Researcher: What is the starting design, and how does it sit? The target is a Streptomyces anti-sigma factor antagonist, possibly one domain of it: MQPALGVDVTTYDHTVVVSVSGELDTDTSPLVARATGTLDLRPGGPALVLDLAGVTFIDAGALNMLLALRHNARAHGTTLRLRAVPAQAQQLLDLTGTRHLFTYCPGPAPGPGTRV

The binder is a nanobody, numbered sequentially along its chain: EVQLVESGGGLVQPGGSLTLSCAASGSDFSIYIFAWYRQAPGKKRELVAGITSGGSTRYMDSVKGRFTISRDNAKNSVYLQMNSLRAEDTAVYYCAALRLVDGVISFYWGQGTLVTVSS

In silico complex, binder last:
């Protein structure tokens, strides 16, 4: 039984949070790319946060999706921030020399309220 | 395009040692990053250790101090020295090669070699 990748998008005042759960790899990363591709990224628009707390596996193909997403956000004058990067992903970022290319979110983004 | 062939797997007693080898064929061995992954029955494939083209090494906490990854650019080979083996190290071990070119990571997998630690 293969767990499906889950992608949830939550919009706050100045932040869009894309939360990912499950196995993020070459086969599943297009789901994240499609979810982010529908966002209106522009200068002065909301920052994009990719929350990886639910990610249980990540490979180099998924890292390529992250690199492409970073490139696209920068091309549109916005910032991609990574949140809750799992240990395996941190090691891949270090191994590939790409860790310093990303910006990291230090804590949960402010939301519209705690009742959500 | 690189092809990877793992070898050296087998049956070993707890506390024992084993050396895995990964022979690479194709061009440009020295520019690749290499990693060992493993997959135990019923579990997800997990990173074990990695080594950069410049020789810097990284290890997951579960194997630090027991496993050593190395590479020999003259022999186009990557090694995983496994010491103090435990039953939980039983898995199929995979060699992976990666490189970053123009912002894109290319990656290749070997077919795997089985390591069984019998208790």
């Amino acid at each position: 039984m293969q767990p499906a990748l889950g992608v949830d998008v939550t919009t706050y005042d100045h932040t869009v949070v894309v939360s990912v759960s499950g196995e993020l790899d070459t086969d599943t990363s297009p789901l994240v790319a499609r979810a982010t591709g529908t966002l209106d990224l522009r200068p002065g628009g909301p920052a994009l946060v990719l929350d990886l707390a639910g990610v249980t596996f990540i490979d180099a193909g998924a890292l390529n999706m992250l690199l492409a997403l970073r490139h696209n956000a920068r091309a549109h004058g916005t910032t991609l921030r990574l949140r809750a990067v799992p240990a395996q992903a941190q090691q891949l970022l270090d191994l590939t020399g790409t860790r310093h290319l990303f910006t990291y979110c230090p804590g949960p983004a402010p939301g519209p309220g705690t009742r959500v | 395009e690189v092809q990877l062939v793992e070898s050296g797997g087998g049956l070993v007693q707890p506390g024992g040692s084993l050396t895995l080898s990964c022979a690479a064929s194709g061009s440009d061995f020295s520019i690749y990053i290499f990693a060992w992954y493993r997959q135990a029955p019923g579990k997800k494939r997990e990173l074990v250790a990695g080594i950069t083209s410049g020789g810097s090494t990284r290890y997951m906490d579960s194997v630090k101090g027991r496993f050593t990854i190395s590479r020999d650019n003259a022999k186009n080979s990557v090694y995983l020295q496994m010491n103090s083996l435990r039953a939980e190290d039983t898995a199929v071990y995979y060699c992976a090669a990666l490189r970053l070119v123009d912002g894109v990571i290319s990656f290749y997998w070997g077919q795997g070699t089985l390591v069984t630690v019998s208790s």

Modeller: Its CDR3 loop places I105 against target L63, L67 and T96, L100 against T98, and F107 against A60. CDR1's I33 and CDR2's R58 meet the helical stretch around target L95. In the framework, K44 touches target E23, while L47 and M60 reach target Q91. All structures and binding changes here are a computational model's predictions, not measurements.

Researcher: Take R58F with L98N. Binder R58 touches target L95 and forms a salt bridge with D94; L98, in CDR3, grazes target L92 and T96.

Modeller: The predicted effect is strongly negative, and no reliable pose emerges. Losing a charge pair while making a hydrophobic side chain polar may contribute, but the mutations cannot be separated.

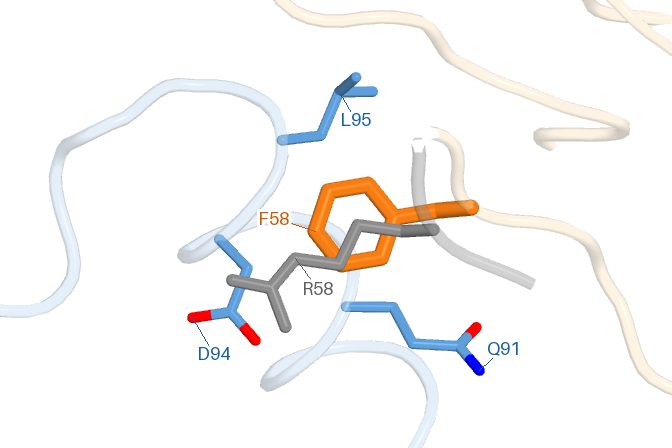
R58F, with the old side chain gray, the new one orange, and target Q91, D94 and L95 blue. These views use one predicted model apiece and draw its polar contacts as dashes; some don't hold up in repeat predictions, and the text doesn't count them.

Researcher: What about I33T and I51P? Binder I33 rests on target L95 and T96, and CDR2's I51 brushes L95.

Modeller: A predicted gain, so this candidate becomes the template, the design that further mutations build on. The pose shifts: T33 only grazes target L95, while binder P51, A35 and Y37 close against it. Binder R58 moves its packing from target D94 to Q91, keeping the salt bridge. Enclosing the leucine more fully probably helps.

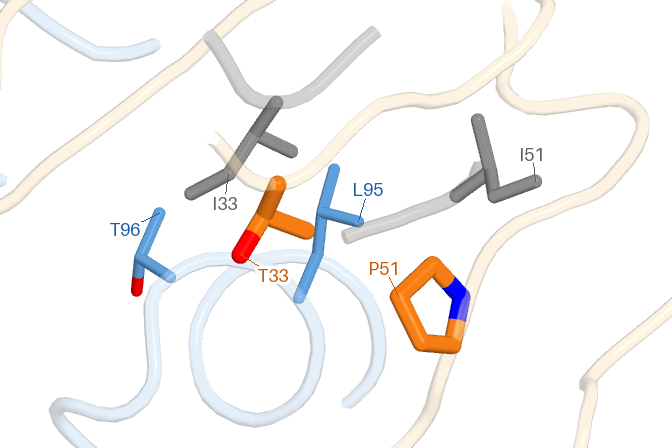
I33T and I51P beside target L95 and T96.

Researcher: And P51M, T52N and I105S? Binder P51 contacts target L95, and T52 skims D94. I105 lies against target L63, L67, T96 and T98, with a backbone hydrogen bond to N64.

Modeller: That scores far below the template, with no dependable pose. Serine is plausibly too small and polar to cover isoleucine's patch.

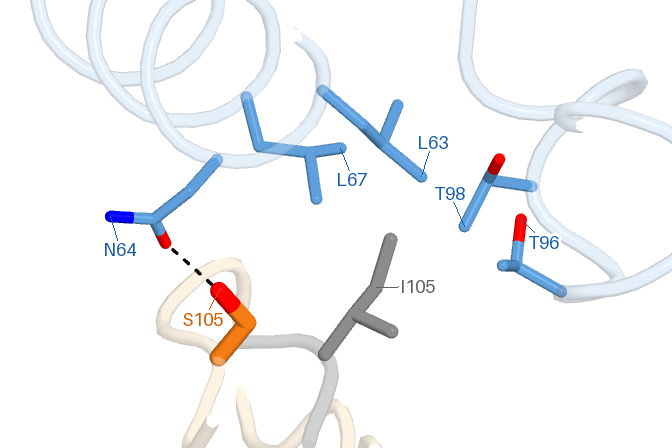
I105S among target L63, N64, L67, T96 and T98.

Researcher: Consider R58Q, L98W and I105N. These replace the partners of target Q91 and D94, of L95 and T96, and of the L63/L67 patch, respectively.

Modeller: A large predicted loss. The binder cannot be placed confidently, so crowding by tryptophan, or asparagine's mismatch with the leucines, remains conjecture.

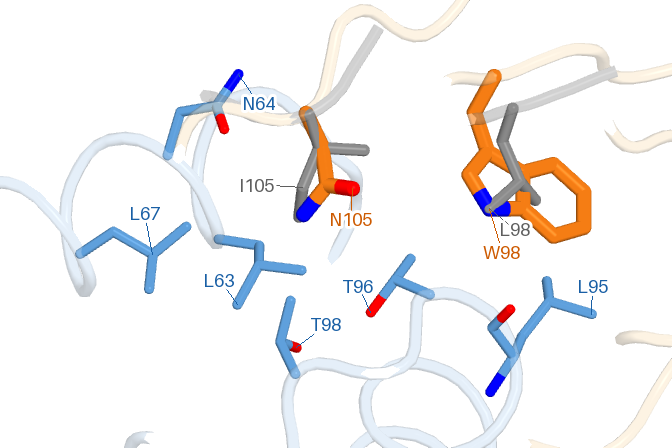
I105N and L98W with target L63, L67, L95 and T96.

Researcher: How do T33I, G50H and R58H fare? Binder T33 and G50 lightly touch target L95, while R58 engages Q91 and D94.

Modeller: The predicted effect is negative. H50 presses on target D94 and L95, I33 still only grazes L95, and H58 keeps Q91 without the salt bridge. Binder P51 loses its packing on target L95, and I105 on T98, suggesting that the added bulk disturbs the seating.

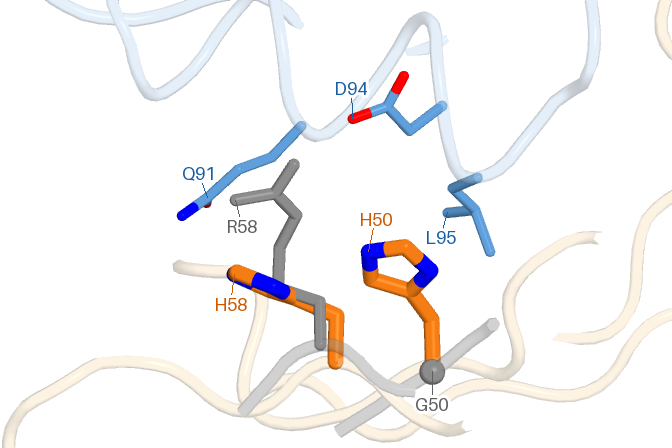
G50H and R58H near target Q91, D94 and L95.

Researcher: Suppose S53T accompanies R58P. CDR2's S53 skims target D94 and R99, and R58 holds that salt bridge.

Modeller: This is predicted to bind much more weakly. Neither new residue keeps a steady contact, although binder L47 gains target L95. Proline removes the charge and may distort the backbone.

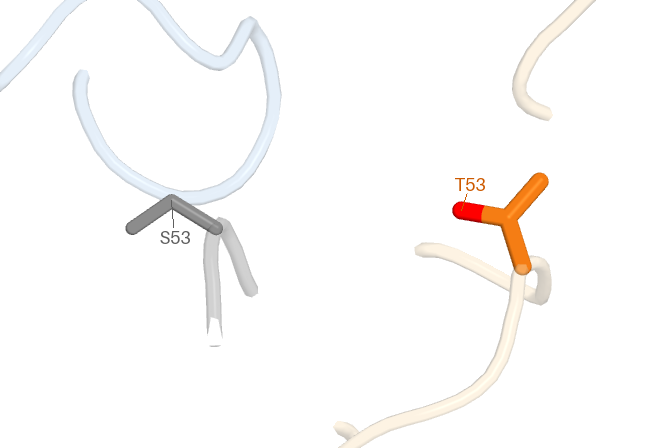
S53T, with the old binder laid onto the new pose and no target residue near enough to draw.

Researcher: What of T52L, S53G and F107Y? Binder T52 and S53 brush target D94, while F107 covers A60, L95 and T96.

Modeller: The predicted loss is large. L52 and G53 have no stable partners. Y107 keeps target A60 but trades L95 and T96 for G61, hydrogen bonding to its backbone, and binder I105 adds packing on N64. Those additions may not offset a loosened CDR2.

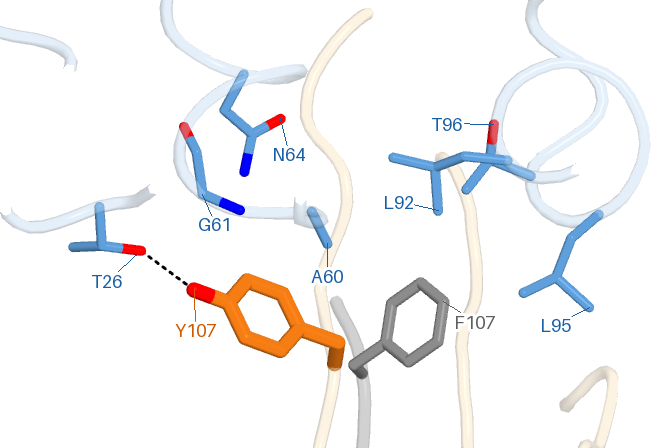
F107Y with target A60, G61, L95 and T96.

Researcher: And S53N with V104L? Binder S53 sits at the edge of target D94 and R99, and CDR3's V104 just reaches N64.

Modeller: It scores below the template. L104 settles against target N64, while N53 makes glancing contacts with L93, D94, G97, R99 and H100. These contacts do not explain the loss.

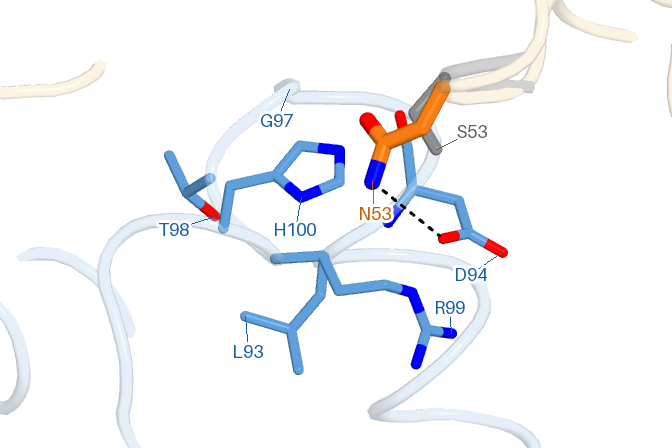
S53N near target D94, G97, R99 and H100.

Researcher: What follows from T52D and I105G? Binder T52 borders target D94, and I105 covers the L63/L67 patch.

Modeller: A strongly negative predicted effect, without a trustworthy pose. Glycine removes the side chain covering that patch, and aspartate may repel target D94.

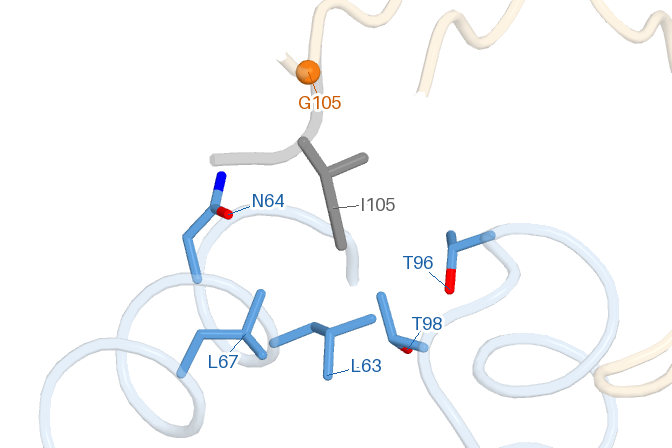
I105G laid onto the template's pose, with target L63, N64, L67, T96 and T98.

Researcher: Take S53R and I105V, changing the light contact with target D94 and R99 and the residue on that same patch.

Modeller: The prediction is essentially unchanged, and the template stays. V105 retains target T96 and the backbone bond to N64 but gives up L63, L67 and T98. R53 now leans on target H100, possibly compensating.

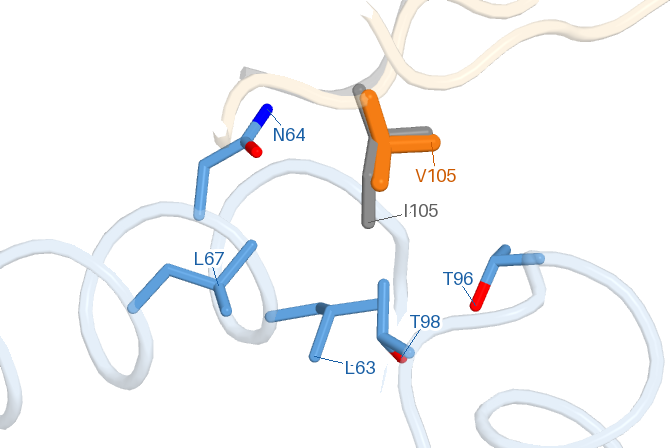
I105V facing target L63, N64, L67, T96 and T98.

Researcher: What about T33I, S53R and F107Y? Binder T33 grazes target L95, S53 grazes D94 and R99, and F107 spans A60, L95 and T96.

Modeller: This candidate is predicted to bind more weakly. I33 and R53 make only faint contacts, and Y107 keeps just target A60. Reduced cover of L95 and T96 may matter when nothing replaces it.

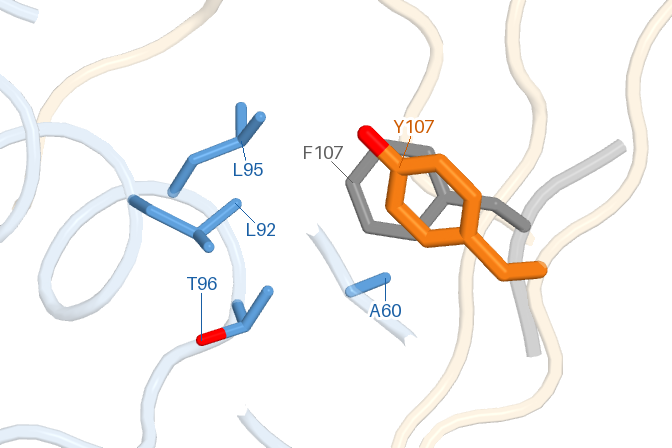
F107Y beside target A60, L92, L95 and T96.

Researcher: And P51F, L98K and L100I? Binder P51 meets target L95, L98 meets L95 and T96, and L100 meets T98.

Modeller: It scores far below the template, and its placement is uncertain. Lysine's charge beside a target leucine is one possible cause among the three mutations.

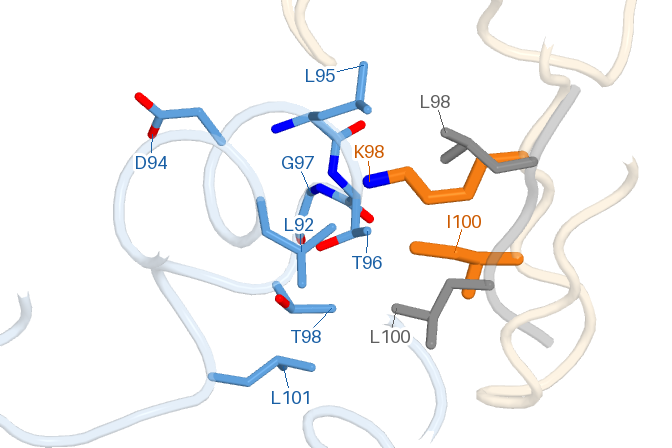
L100I and L98K laid onto the template's pose, near target L95, T96 and T98.

Researcher: Consider L98W, G103Y and I105T, all in CDR3. L98 contacts target L95 and T96, G103 skims N64 and L67, and I105 fills the neighbouring patch.

Modeller: A large predicted loss, with no convincing pose. Two new aromatic rings might crowd the loop, while threonine offers less hydrophobic surface.

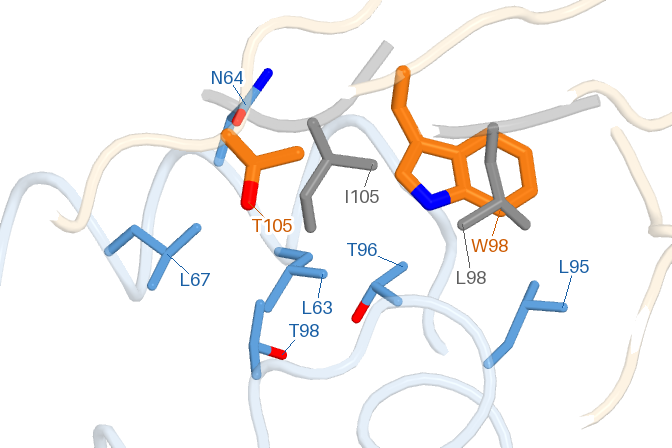
I105T and L98W with target L63, L67, L95 and T96.

Researcher: How about R58L, V104H and F107Y? Binder R58 touches target Q91 and pairs with D94, V104 brushes N64, and F107 covers A60, L95 and T96.

Modeller: The predicted effect is positive, and all three enter the template. L58 lies against target Q91, D94 and L95, H104 against N64, and Y107 against A60 alone. Binder L47 gains packing on target L95 as P51 loses it. The salt bridge is dispensable here, perhaps because hydrophobic contact around L95 replaces it, though no mutation can be credited alone.

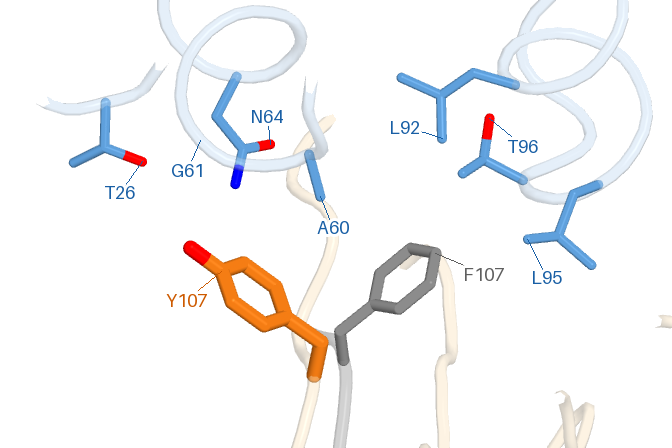
F107Y near target A60, G61, L95 and T96.

Researcher: From there, take P51W, Y59Q and H104Y. Binder P51 grazes target L95, CDR2's Y59 grazes Q91, and H104 rests on N64.

Modeller: It scores about level with the template, which is kept. Q59 makes a backbone hydrogen bond to target Q91, Y104 extends over N64, L67 and A68, and W51 brushes D94 and L95. Extra contacts need not bring a predicted gain.

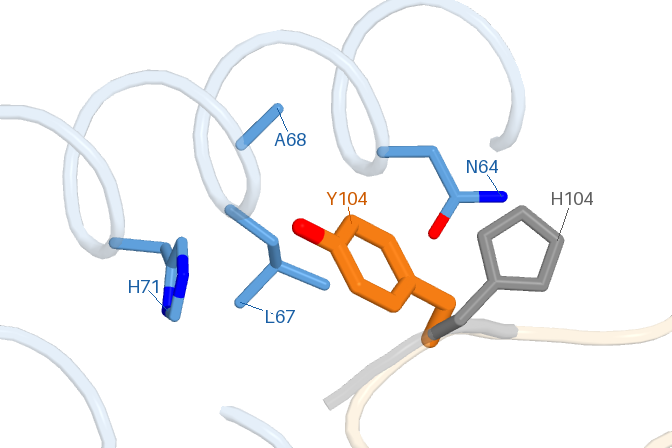
H104Y alongside target N64, L67, A68 and H71.

Researcher: What of L98I, G103A and Y107R? Binder L98 contacts target L95, G103 skims L67, and Y107 sits on A60.

Modeller: A predicted loss. I98 contacts target L95 and T96, and A103 grazes N64, L67 and L101, but R107 hardly reaches D59 and A60. An aromatic ring probably suits that small nonpolar alanine better than a flexible, charged chain.

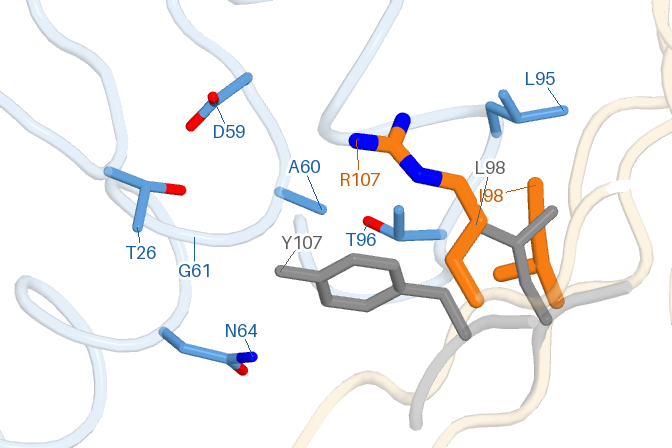
Y107R and L98I with target D59, A60, L95 and T96.

Researcher: And L58R, H104V and I105V? Binder L58 spans target Q91, D94 and L95, H104 meets N64, and I105 covers the L63/L67 patch.

Modeller: The candidate scores below the template. The salt bridge to target D94 returns, but R58 leaves L95, V104 only brushes N64, and V105 loses L63, L67 and T98. The charge pair apparently cannot repay so much lost packing.

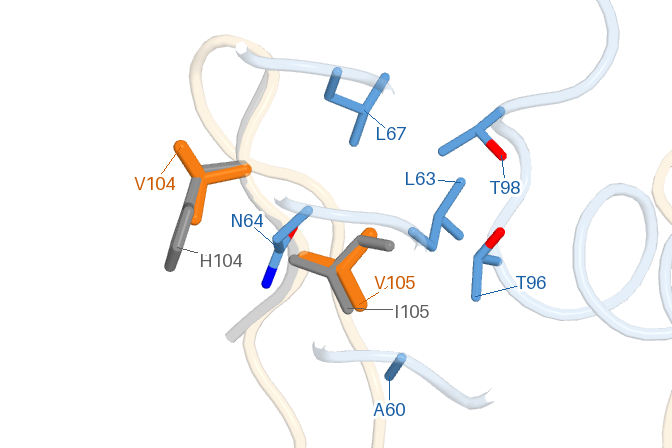
I105V and H104V near target L63, N64, L67 and T96.

Researcher: Suppose S53K joins L100W. Binder S53 lightly touches target D94, and binder L100 rests on target T98.

Modeller: It is predicted to bind far more weakly. K53 reaches target G97, and W100 contacts T98 and L101, so the contacts offer no clear explanation.

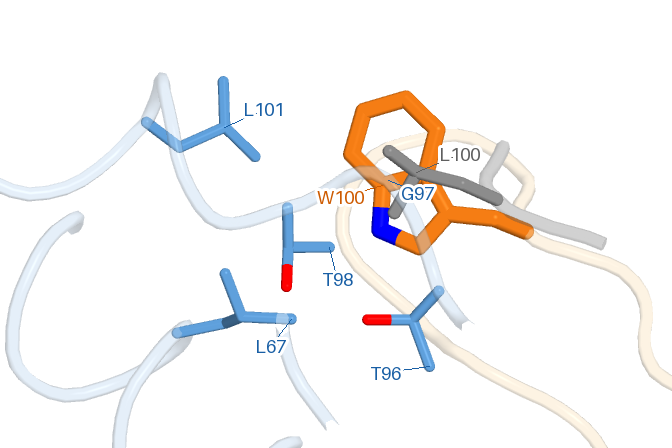
L100W beside target G97, T98 and L101.

Researcher: What about P51R with L98V? Binder P51 skims target L95, and L98 sits against it.

Modeller: This scores above the template and replaces it. R51 has no steady contact, and V98 only grazes target T96. Elsewhere, binder T33 closes on target L95 and Y59 gains a backbone hydrogen bond to Q91, while L58 loses Q91. The benefit may be indirect, through a resettling of neighbouring residues.

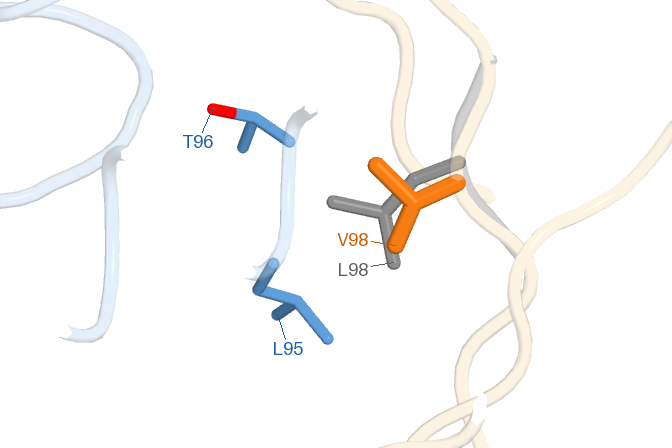
L98V with target L95 and T96.

Researcher: Which design is best overall?

Modeller: That last candidate, which scores far above the start and has a confidently predicted interface. It carries I33T, I51R, R58L, L98V, V104H and F107Y: EVQLVESGGGLVQPGGSLTLSCAASGSDFSIYTFAWYRQAPGKKRELVAGRTSGGSTLYMDSVKGRFTISRDNAKNSVYLQMNSLRAEDTAVYYCAAVRLVDGHISYYWGQGTLVTVSS

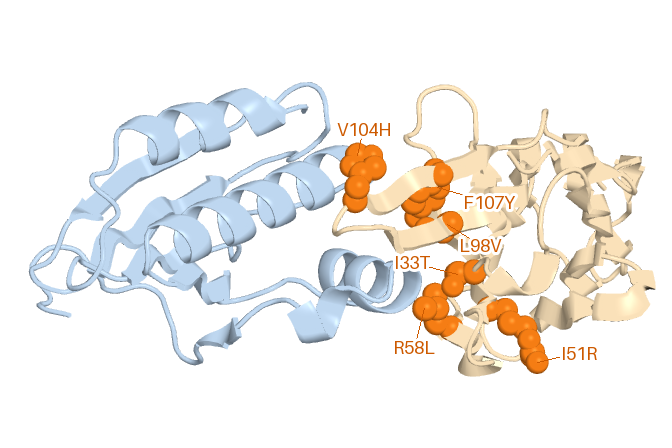
The final complex, with the target pale blue, the binder pale orange, and side chains differing from the start as orange spheres.

Researcher: What does this target want from a binder?

Modeller: The predictions favor surrounding target L95 with uncharged, largely hydrophobic side chains, here binder T33, A35, Y37, L47 and L58. They also favor isoleucine at binder 105, covering target L63, L67, T96 and T98 while its backbone bonds to N64. Valine there is tolerated in one combination.

Around these, the best design has an aromatic ring at 107 on target A60, histidine at 104 on N64, and leucine at 100 on T98. Binder Y59's backbone bonds to target Q91, and binder K44, never mutated, forms salt bridges with target E23 and D25.

The predictions favor a modest aliphatic residue at binder 98, avoiding polar, charged or very bulky ones. Glycine or polar residues at 105, proline at 58, tryptophan at 100 and arginine at 107 also accompany predicted losses. Every candidate combines mutations, so these preferences remain inferences.